Substitutions in a nanobody designed against a bacterial protein adenylyltransferase

The binder covered a largely helical surface of a bacterial protein adenylyltransferase, made up of a glycine- and arginine-rich segment, a short loop, and a helix bearing both charged and hydrophobic side chains. All structures and binding effects were predicted by computer rather than measured.

Target sequence: MRYIDQLIADFKKILKDNKKILAEKLAEILDNVNYLHPFREGNGRTQREFLRLLALEKGLTLNLNPPDNESVYERYMKGTIESDVKTLTELIFELINRNEK

Starting nanobody sequence: QVQLVESGGGLVQAGGSLRLSCAASGSSLSLYSIGWYRQAPGKQRDFLAVISRRSNAFYADSVKGRFTISRDNAKNTAYLQMNSLKVEDTAVYYCAALDREDFSFRYWGQGTQVTVSS

The predicted pose of the binder on its target:
């Protein structure tokens, strides 16, 4: 079993009210799908769609590339380039809470 | 779509400085985050730095404090200022434009040679 398959299985077990834990696991999943060479494959759209669908299973909205917020995209870029799971967790947590509406 | 041409490479003694330019045509540089990479013979292409559309810069640890990436959108050009050069900085240097949707550097220049002599 691939490590990424275990992360996804763990995510599915997290209760939807535990948003900080959900954000942490989403950040770990994102970091793992990008760990090799994020600049070689051109898979960013597919990876973001995958995370969006995972978040949606928990009733959450997640958009890492909003057209009206360059700061979000810069934090996504920095967190990915540096493999900084903490920065990615904070970003994802902010995004899923902003979209509670 | 966007075409990139690097310039400013050459021969420099260790401890010296060079400023590389990345001139864009066919599209506005303002649409892209711009990165710099290098490739020494027999090695993989190494990430050096990236500058966002808002001019926020991020660096590889190996070049922090020595290299500075910048952009001048009015001149449709990005730059890499390289100070305190070392022999191990010898490589072909490439600039690249980041495709926002694919989150990948899709558009590349042809490269400019930098040779650092001891």
């Amino acid at each position: 079993m691939r490590y990424i398959d275990q992360l996804i299985a763990d995510f599915k077990k997290i209760l939807k009210d535990n948003k900080k834990i959900l954000a942490e696991k989403l950040a770990e999943i994102l970091d793992n799908v990008n760990y090799l060479h994020p600049f070689r494959e051109g898979n960013g759209r597919t990876q973001r769609e995958f995370l969006r669908l995972l978040a949606l299973e928990k009733g959450l909205t997640l958009n890492l590339n909003p057209p009206d917020n360059e700061s979000v995209y810069e934090r996504y870029m920095k967190g990915t380039i540096e493999s900084d799971v903490k920065t990615l967790t904070e970003l994802i947590f902010e995004l899923i809470n902003r979209n509670e509406k | 779509q966007v075409q990139l041409v690097e310039s400013g490479g050459g021969l420099v003694q260790a401890g010296g400085s060079l400023r590389l330019s990345c001139a864009a045509s066919g599209s506005s540089l303002s649409l892209y985050s711009i990165g710099w990479y290098r490739q020494a013979p027999g090695k993989q292409r190494d990430f050096l730095a990236v500058i966002s559309r808002r001019s926020n810069a991020f660096y590889a640890d190996s070049v922090k404090g020595r290299f500075t990436i910048s952009r001048d959108n009015a001149k449709n050009t990005a730059y890499l200022q390289m100070n305190s050069l070392k022999v191990e900085d010898t490589a072909v240097y490439y600039c690249a434009a980041l495709d926002r949707e694919d989150f990948s550097f899709r558009y590349w220049g042809q490269g400019t040679q930098v040779t650092v002599s001891s």

Numbering is sequential along each chain rather than by an antibody scheme. Substituted positions belong to the binder, and the residues they contact belong to the target. Each mutant was built from, and compared with, the best design so far.

F103E replaced a CDR3 phenylalanine that lay against target Y73, Y76, M77 and T80. Binding was expected to stay about level, and the starting design was kept. The glutamate instead met G44, R45, R48 and N65, forming a salt bridge with R48, while binder E101 lost its bonds to R45. The gains and losses may have cancelled.

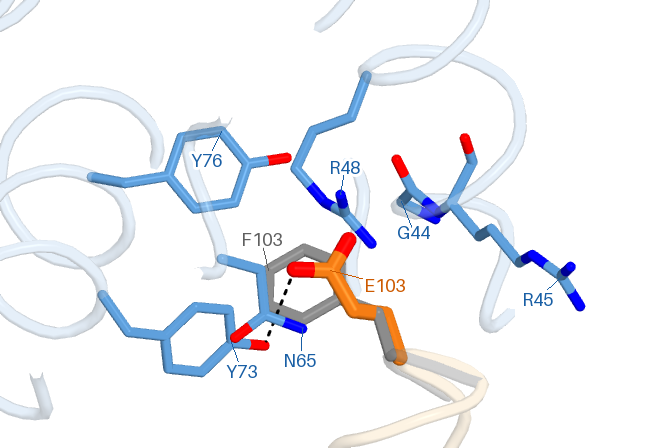
F103E near target R45, R48, Y73 and Y76, with the old binder overlaid on the new pose (old side chain gray, new orange, target residues blue). Only one of the repeated predictions is pictured each time, with dashes for its possible hydrogen bonds; the text counts only contacts that most of the models share.

S33D/R54T changed a CDR1 serine that grazed M77 and a CDR2 arginine that contacted E70 and S71 and paired with E74. This mutant was predicted to bind less avidly. No reliable binding arrangement emerged. Adding a negative charge and removing a positive one may have been unfavorable near these glutamates, but the two effects were not separated.

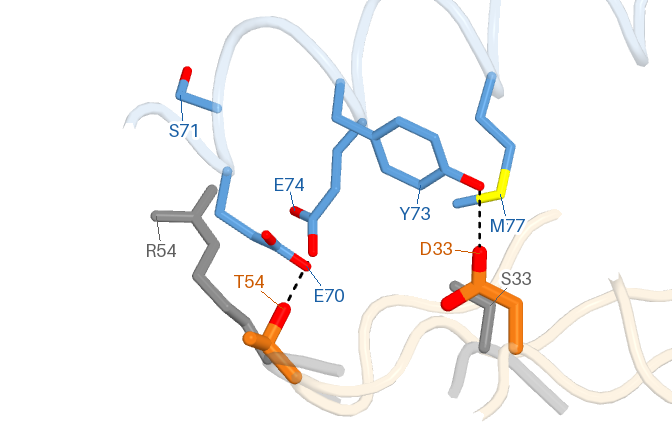
S33D/R54T near target E70, S71, E74 and M77.

F58L altered a CDR2 phenylalanine resting on M77 and K78. The predicted result was a setback. The mutant could not be placed confidently on the target, suggesting that leucine, although hydrophobic, did not replace the broad face of the ring.

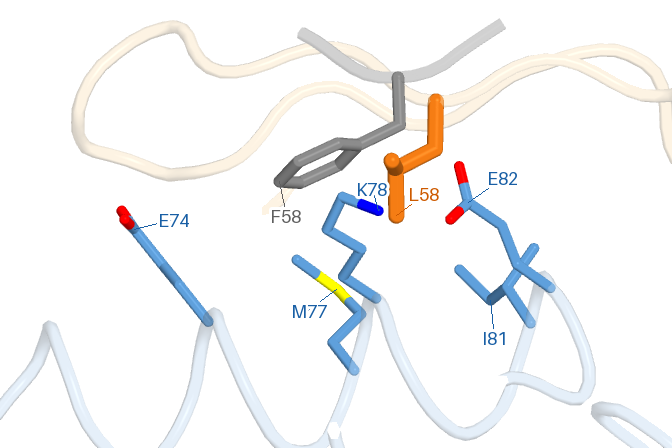
F58L near target M77, K78 and I81.

D102E lengthened a CDR3 residue that touched G42, made a backbone hydrogen bond with G44 and formed a salt bridge with R45. Binding was expected to increase, and this became the best design so far. Glutamate kept the same interactions, and binder framework residue F47 gained contact with target F39. The extra methylene may have let the loop settle more comfortably, though the contacts offered no clear explanation.

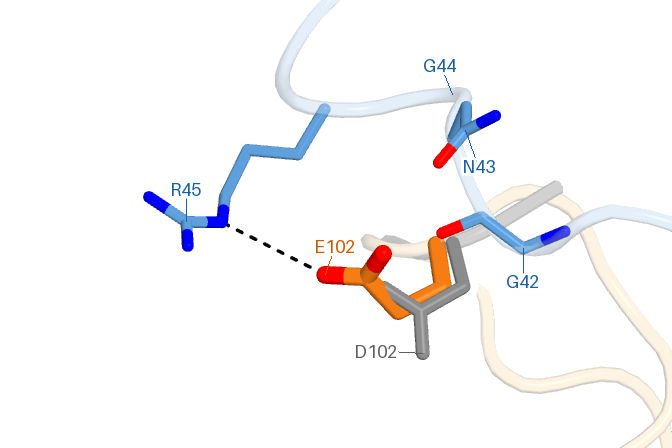
D102E near target G42, N43, G44 and R45.

E101D shortened the neighboring residue, which bonded through its backbone to R45 and R48 and through its side chain to R48 and N65. The mutant was predicted to bind less tightly. Aspartate kept the backbone bonds and paired with R45, but lost the R48 salt bridge and the N65 hydrogen bond, probably for lack of reach.

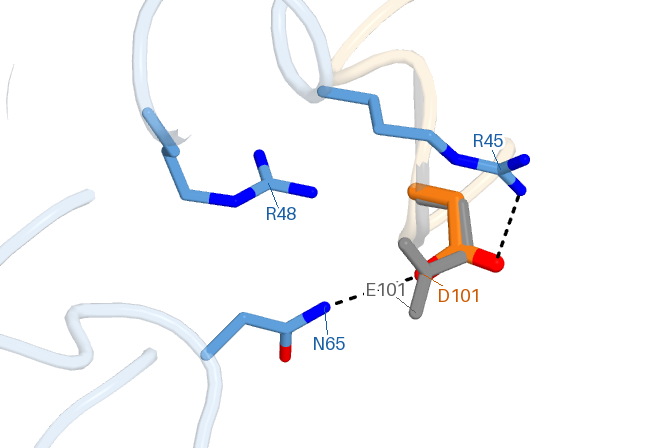
E101D near target R45, R48 and N65.

F58D put an acid in place of the ring that now lay across M77, K78 and I81. The prediction was a large setback, with no dependable model of the complex. As with leucine, the aromatic surface was gone, and a charge beside methionine and isoleucine probably added to the cost.

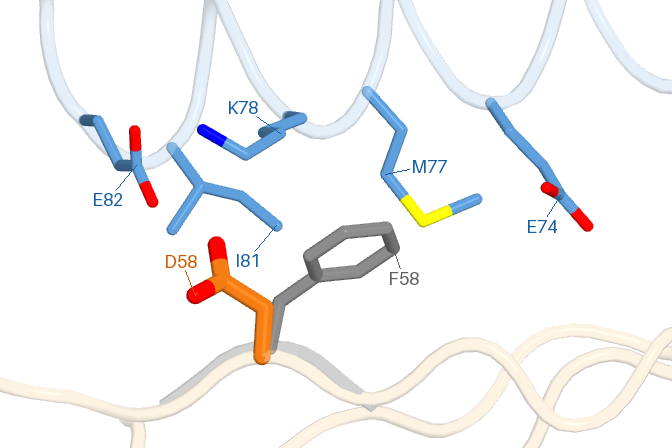
F58D overlaid on the earlier design's pose, near target M77, K78 and I81.

R100L replaced a CDR3 arginine that hydrogen-bonded to N65, formed a salt bridge with E70, and lay against Y73 while bonding to it through the backbone. Binding was expected to fall sharply. No convincing pose was found, plausibly because leucine could supply neither the charge nor the side-chain hydrogen bond.

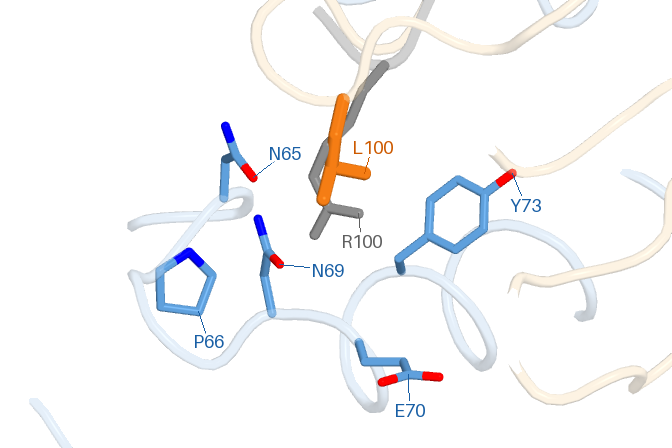
R100L near target N65, E70 and Y73.

F103M exchanged the ring, which in this background touched P38 and F39 as well as Y73, Y76, M77 and T80. The mutant was predicted to bind more avidly and was carried forward. Methionine gave up P38 and F39 but held the rest, while binder L98 reached M77 and binder E102 gained a hydrogen bond to the G44 backbone. A flexible side chain may have let its neighbors fit more closely.

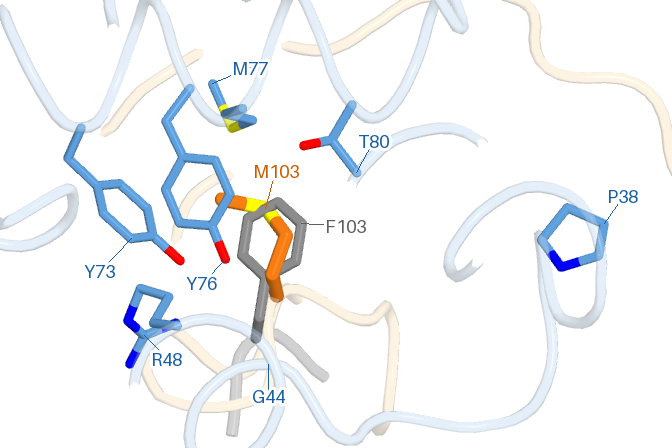
F103M near target P38, Y73, Y76, M77 and T80.

R54T/N56F changed the CDR2 arginine that paired with E74 and an asparagine that hydrogen-bonded to the same glutamate. The predicted result was an improvement, and both substitutions were retained. T54 touched E70 and hydrogen-bonded to E74, while F56 lay against E74 and K78. The pair seemed to preserve a polar partner for E74 while adding nonpolar contact, though neither substitution was tested alone here.

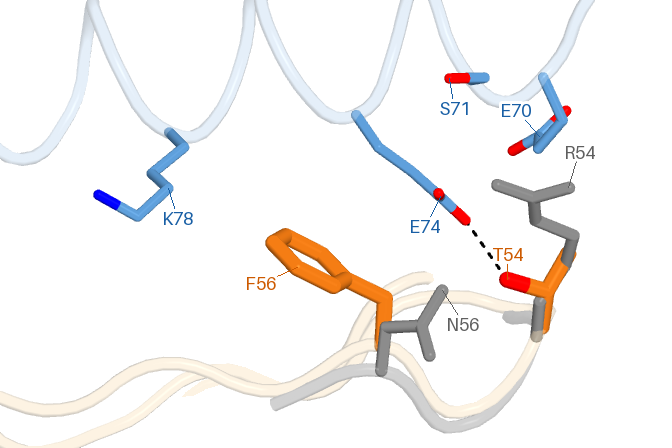
R54T/N56F near target E70, S71, E74 and K78.

F105M replaced a CDR3 phenylalanine that by now rested on I81. Binding was expected to decrease greatly. Methionine made no stable contact with the target, binder F56 lost K78, and binder R100 lost its backbone bond to Y73. These distant losses suggested that the ring also helped to position the binder.

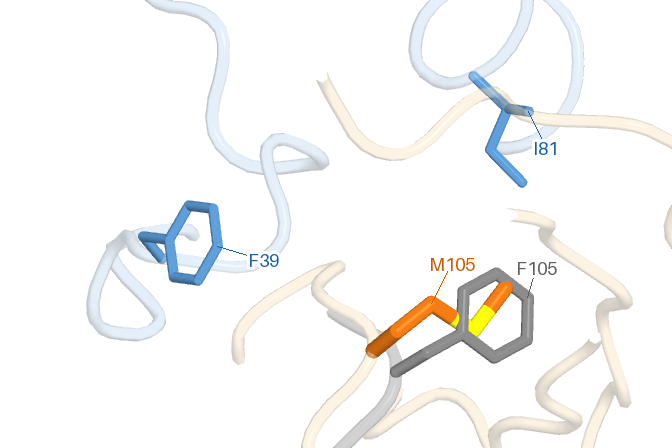
F105M near target F39 and I81.

E101Y/E102H replaced both CDR3 glutamates, the first engaging R45, R48 and N65 and the second G42, N43 and G44. The mutant was predicted to bind far less avidly. It had no well-defined pose, probably because bulky rings were a poor substitute for acids beside the target's arginines and backbone amides.

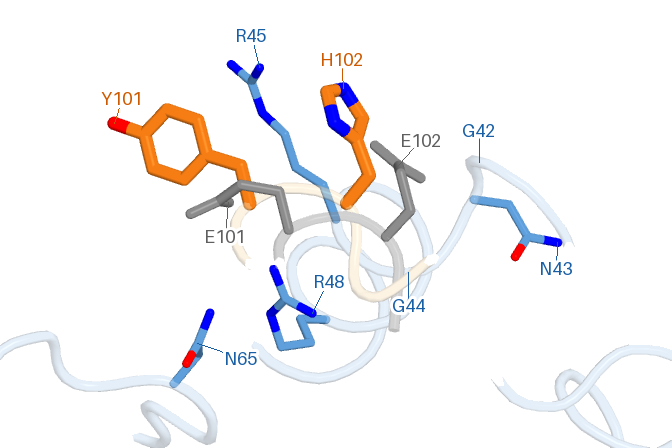
E101Y/E102H near target G42, N43, G44, R45, R48 and N65.

F56T replaced the CDR2 ring lying on E74 and K78. The prediction was a setback. Threonine hydrogen-bonded to E74, as the original asparagine had, but did not reach K78. Covering the aliphatic stems of these charged residues appeared to be worth more than that bond.

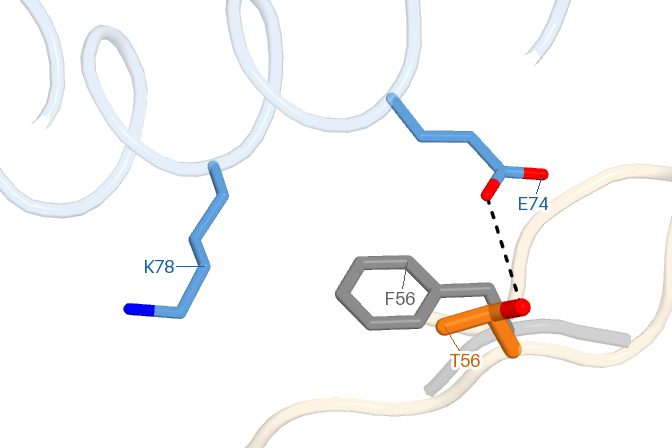
F56T near target E74 and K78.

F105I put a branched side chain in place of the phenylalanine on I81. Binding was expected to drop steeply, and no trustworthy pose was obtained. Together with the methionine result, this suggested that the position needed the size or flat shape of a ring as well as hydrophobicity.

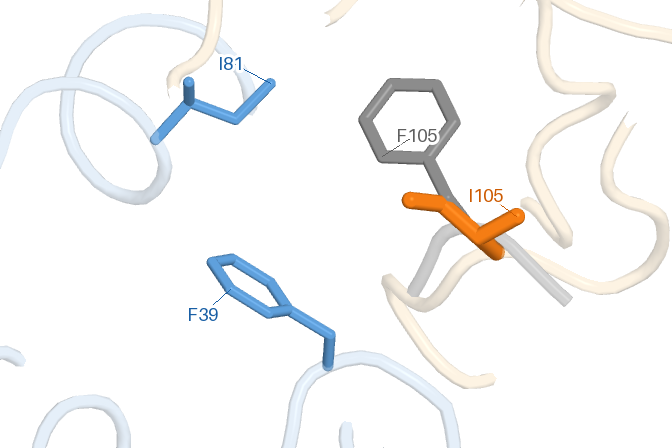
F105I near target F39 and I81.

S52D/R100N changed a CDR2 serine that hydrogen-bonded to E74 and the arginine spanning N65, E70 and Y73. This mutant was predicted to bind much more weakly, and its placement was uncertain. Aspartate could have repelled E74, and asparagine could not form the E70 salt bridge, so either may have been responsible.

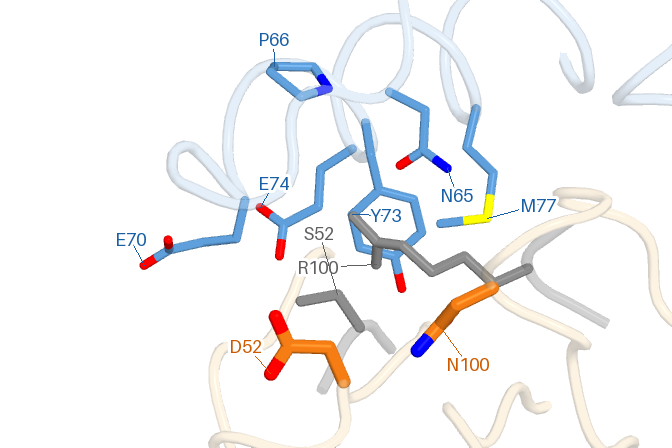
S52D/R100N near target N65, E70, Y73 and E74.

M103F restored the original residue where methionine touched Y73, Y76, M77 and T80. The predicted result was a large setback. Phenylalanine met the same residues, but binder L98 lost M77 and binder E102 lost a hydrogen bond to the G44 backbone. This undid gains seen with F103M, supporting the idea that the rigid ring hindered its neighbors.

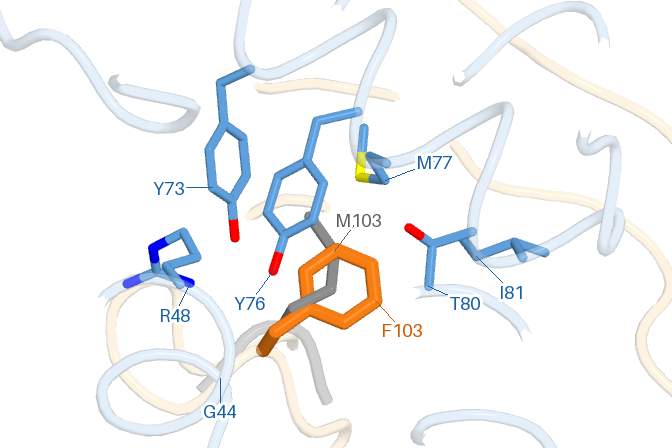
M103F near target G44, Y73, Y76, M77 and T80.

E102H, this time alone, replaced the glutamate that touched G42 and hydrogen-bonded to the backbone of N43 and G44. Binding was expected to decrease markedly. Histidine kept the main-chain bond to G44 and gained a hydrogen bond to R45, but the side-chain bonds to N43 and G44 disappeared, and binder E101 lost N65. A carboxylate probably suited these backbone amides better.

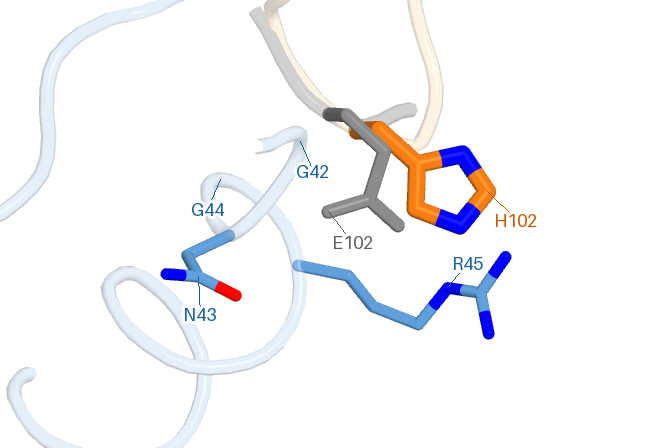
E102H near target G42, N43, G44 and R45.

M103L placed leucine in the site lined by Y73, Y76, M77 and T80. The mutant was predicted to bind less avidly. Leucine kept the other contacts but lost Y73, suggesting that a shorter, branched side chain could not span the site.

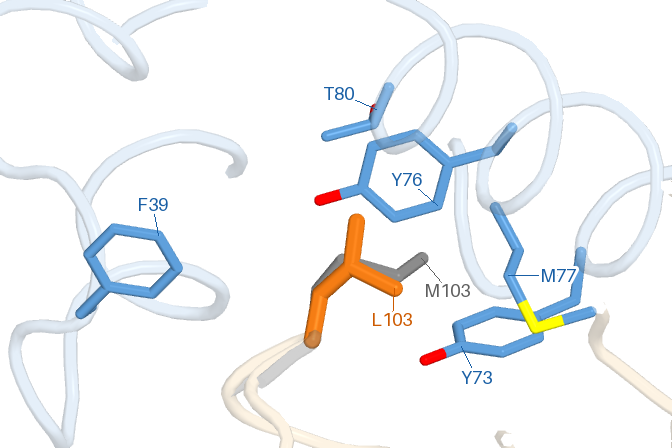
M103L near target Y73, Y76, M77 and T80.

S52H/R100I replaced the serine bonded to E74 and the arginine engaging N65, E70 and Y73. The prediction was a severe setback, without a credible pose. Histidine may have crowded E74, but its share was unknown, since R100L had shown that losing the arginine alone could produce a similar result.

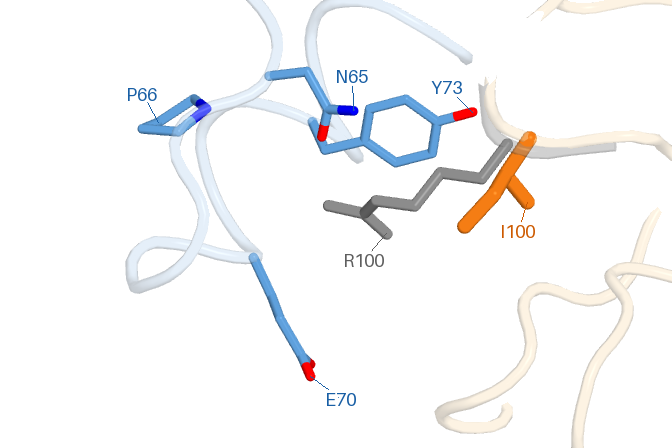
S52H/R100I near target N65, E70 and Y73.

The best design overall carried R54T/N56F/D102E/F103M. It was predicted to bind far better than the starting nanobody, and its interface was modelled with moderate confidence.

Final nanobody sequence: QVQLVESGGGLVQAGGSLRLSCAASGSSLSLYSIGWYRQAPGKQRDFLAVISRTSFAFYADSVKGRFTISRDNAKNTAYLQMNSLKVEDTAVYYCAALDREEMSFRYWGQGTQVTVSS

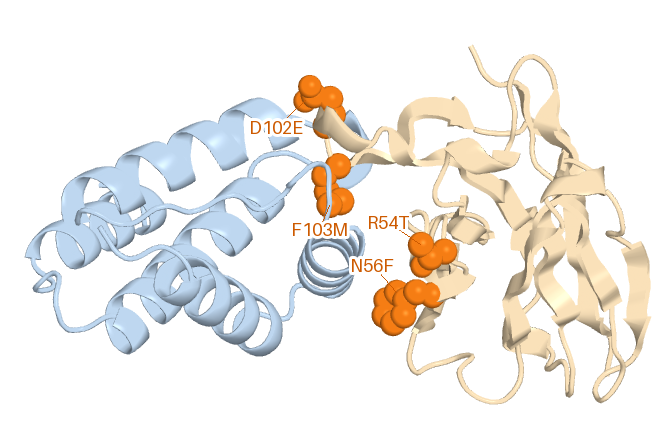
The final complex, with the target pale blue, the binder pale orange and side chains differing from the start shown as orange spheres.

The predictions favored a binder whose CDR3 met each part of the surface with matching chemistry: arginine at 100 for target N65, E70 and Y73, glutamate at 101 to reach R48 and N65, and glutamate at 102 for the backbone of N43 and G44. At 103, flexible, unbranched methionine suited the patch formed by Y73, Y76, M77 and T80 better than phenylalanine or leucine did.

Along the target helix, they favored aromatic rings at binder positions 56, 58 and 105, covering E74, K78 and I81. The best design also offered small hydroxyl side chains at 52 and 54 to E74, although their individual contributions were not isolated. The changes to avoid, on these predictions, were replacing the rings with smaller or nonaromatic residues, removing the charge at 100 or 102, and shortening the acid at 101.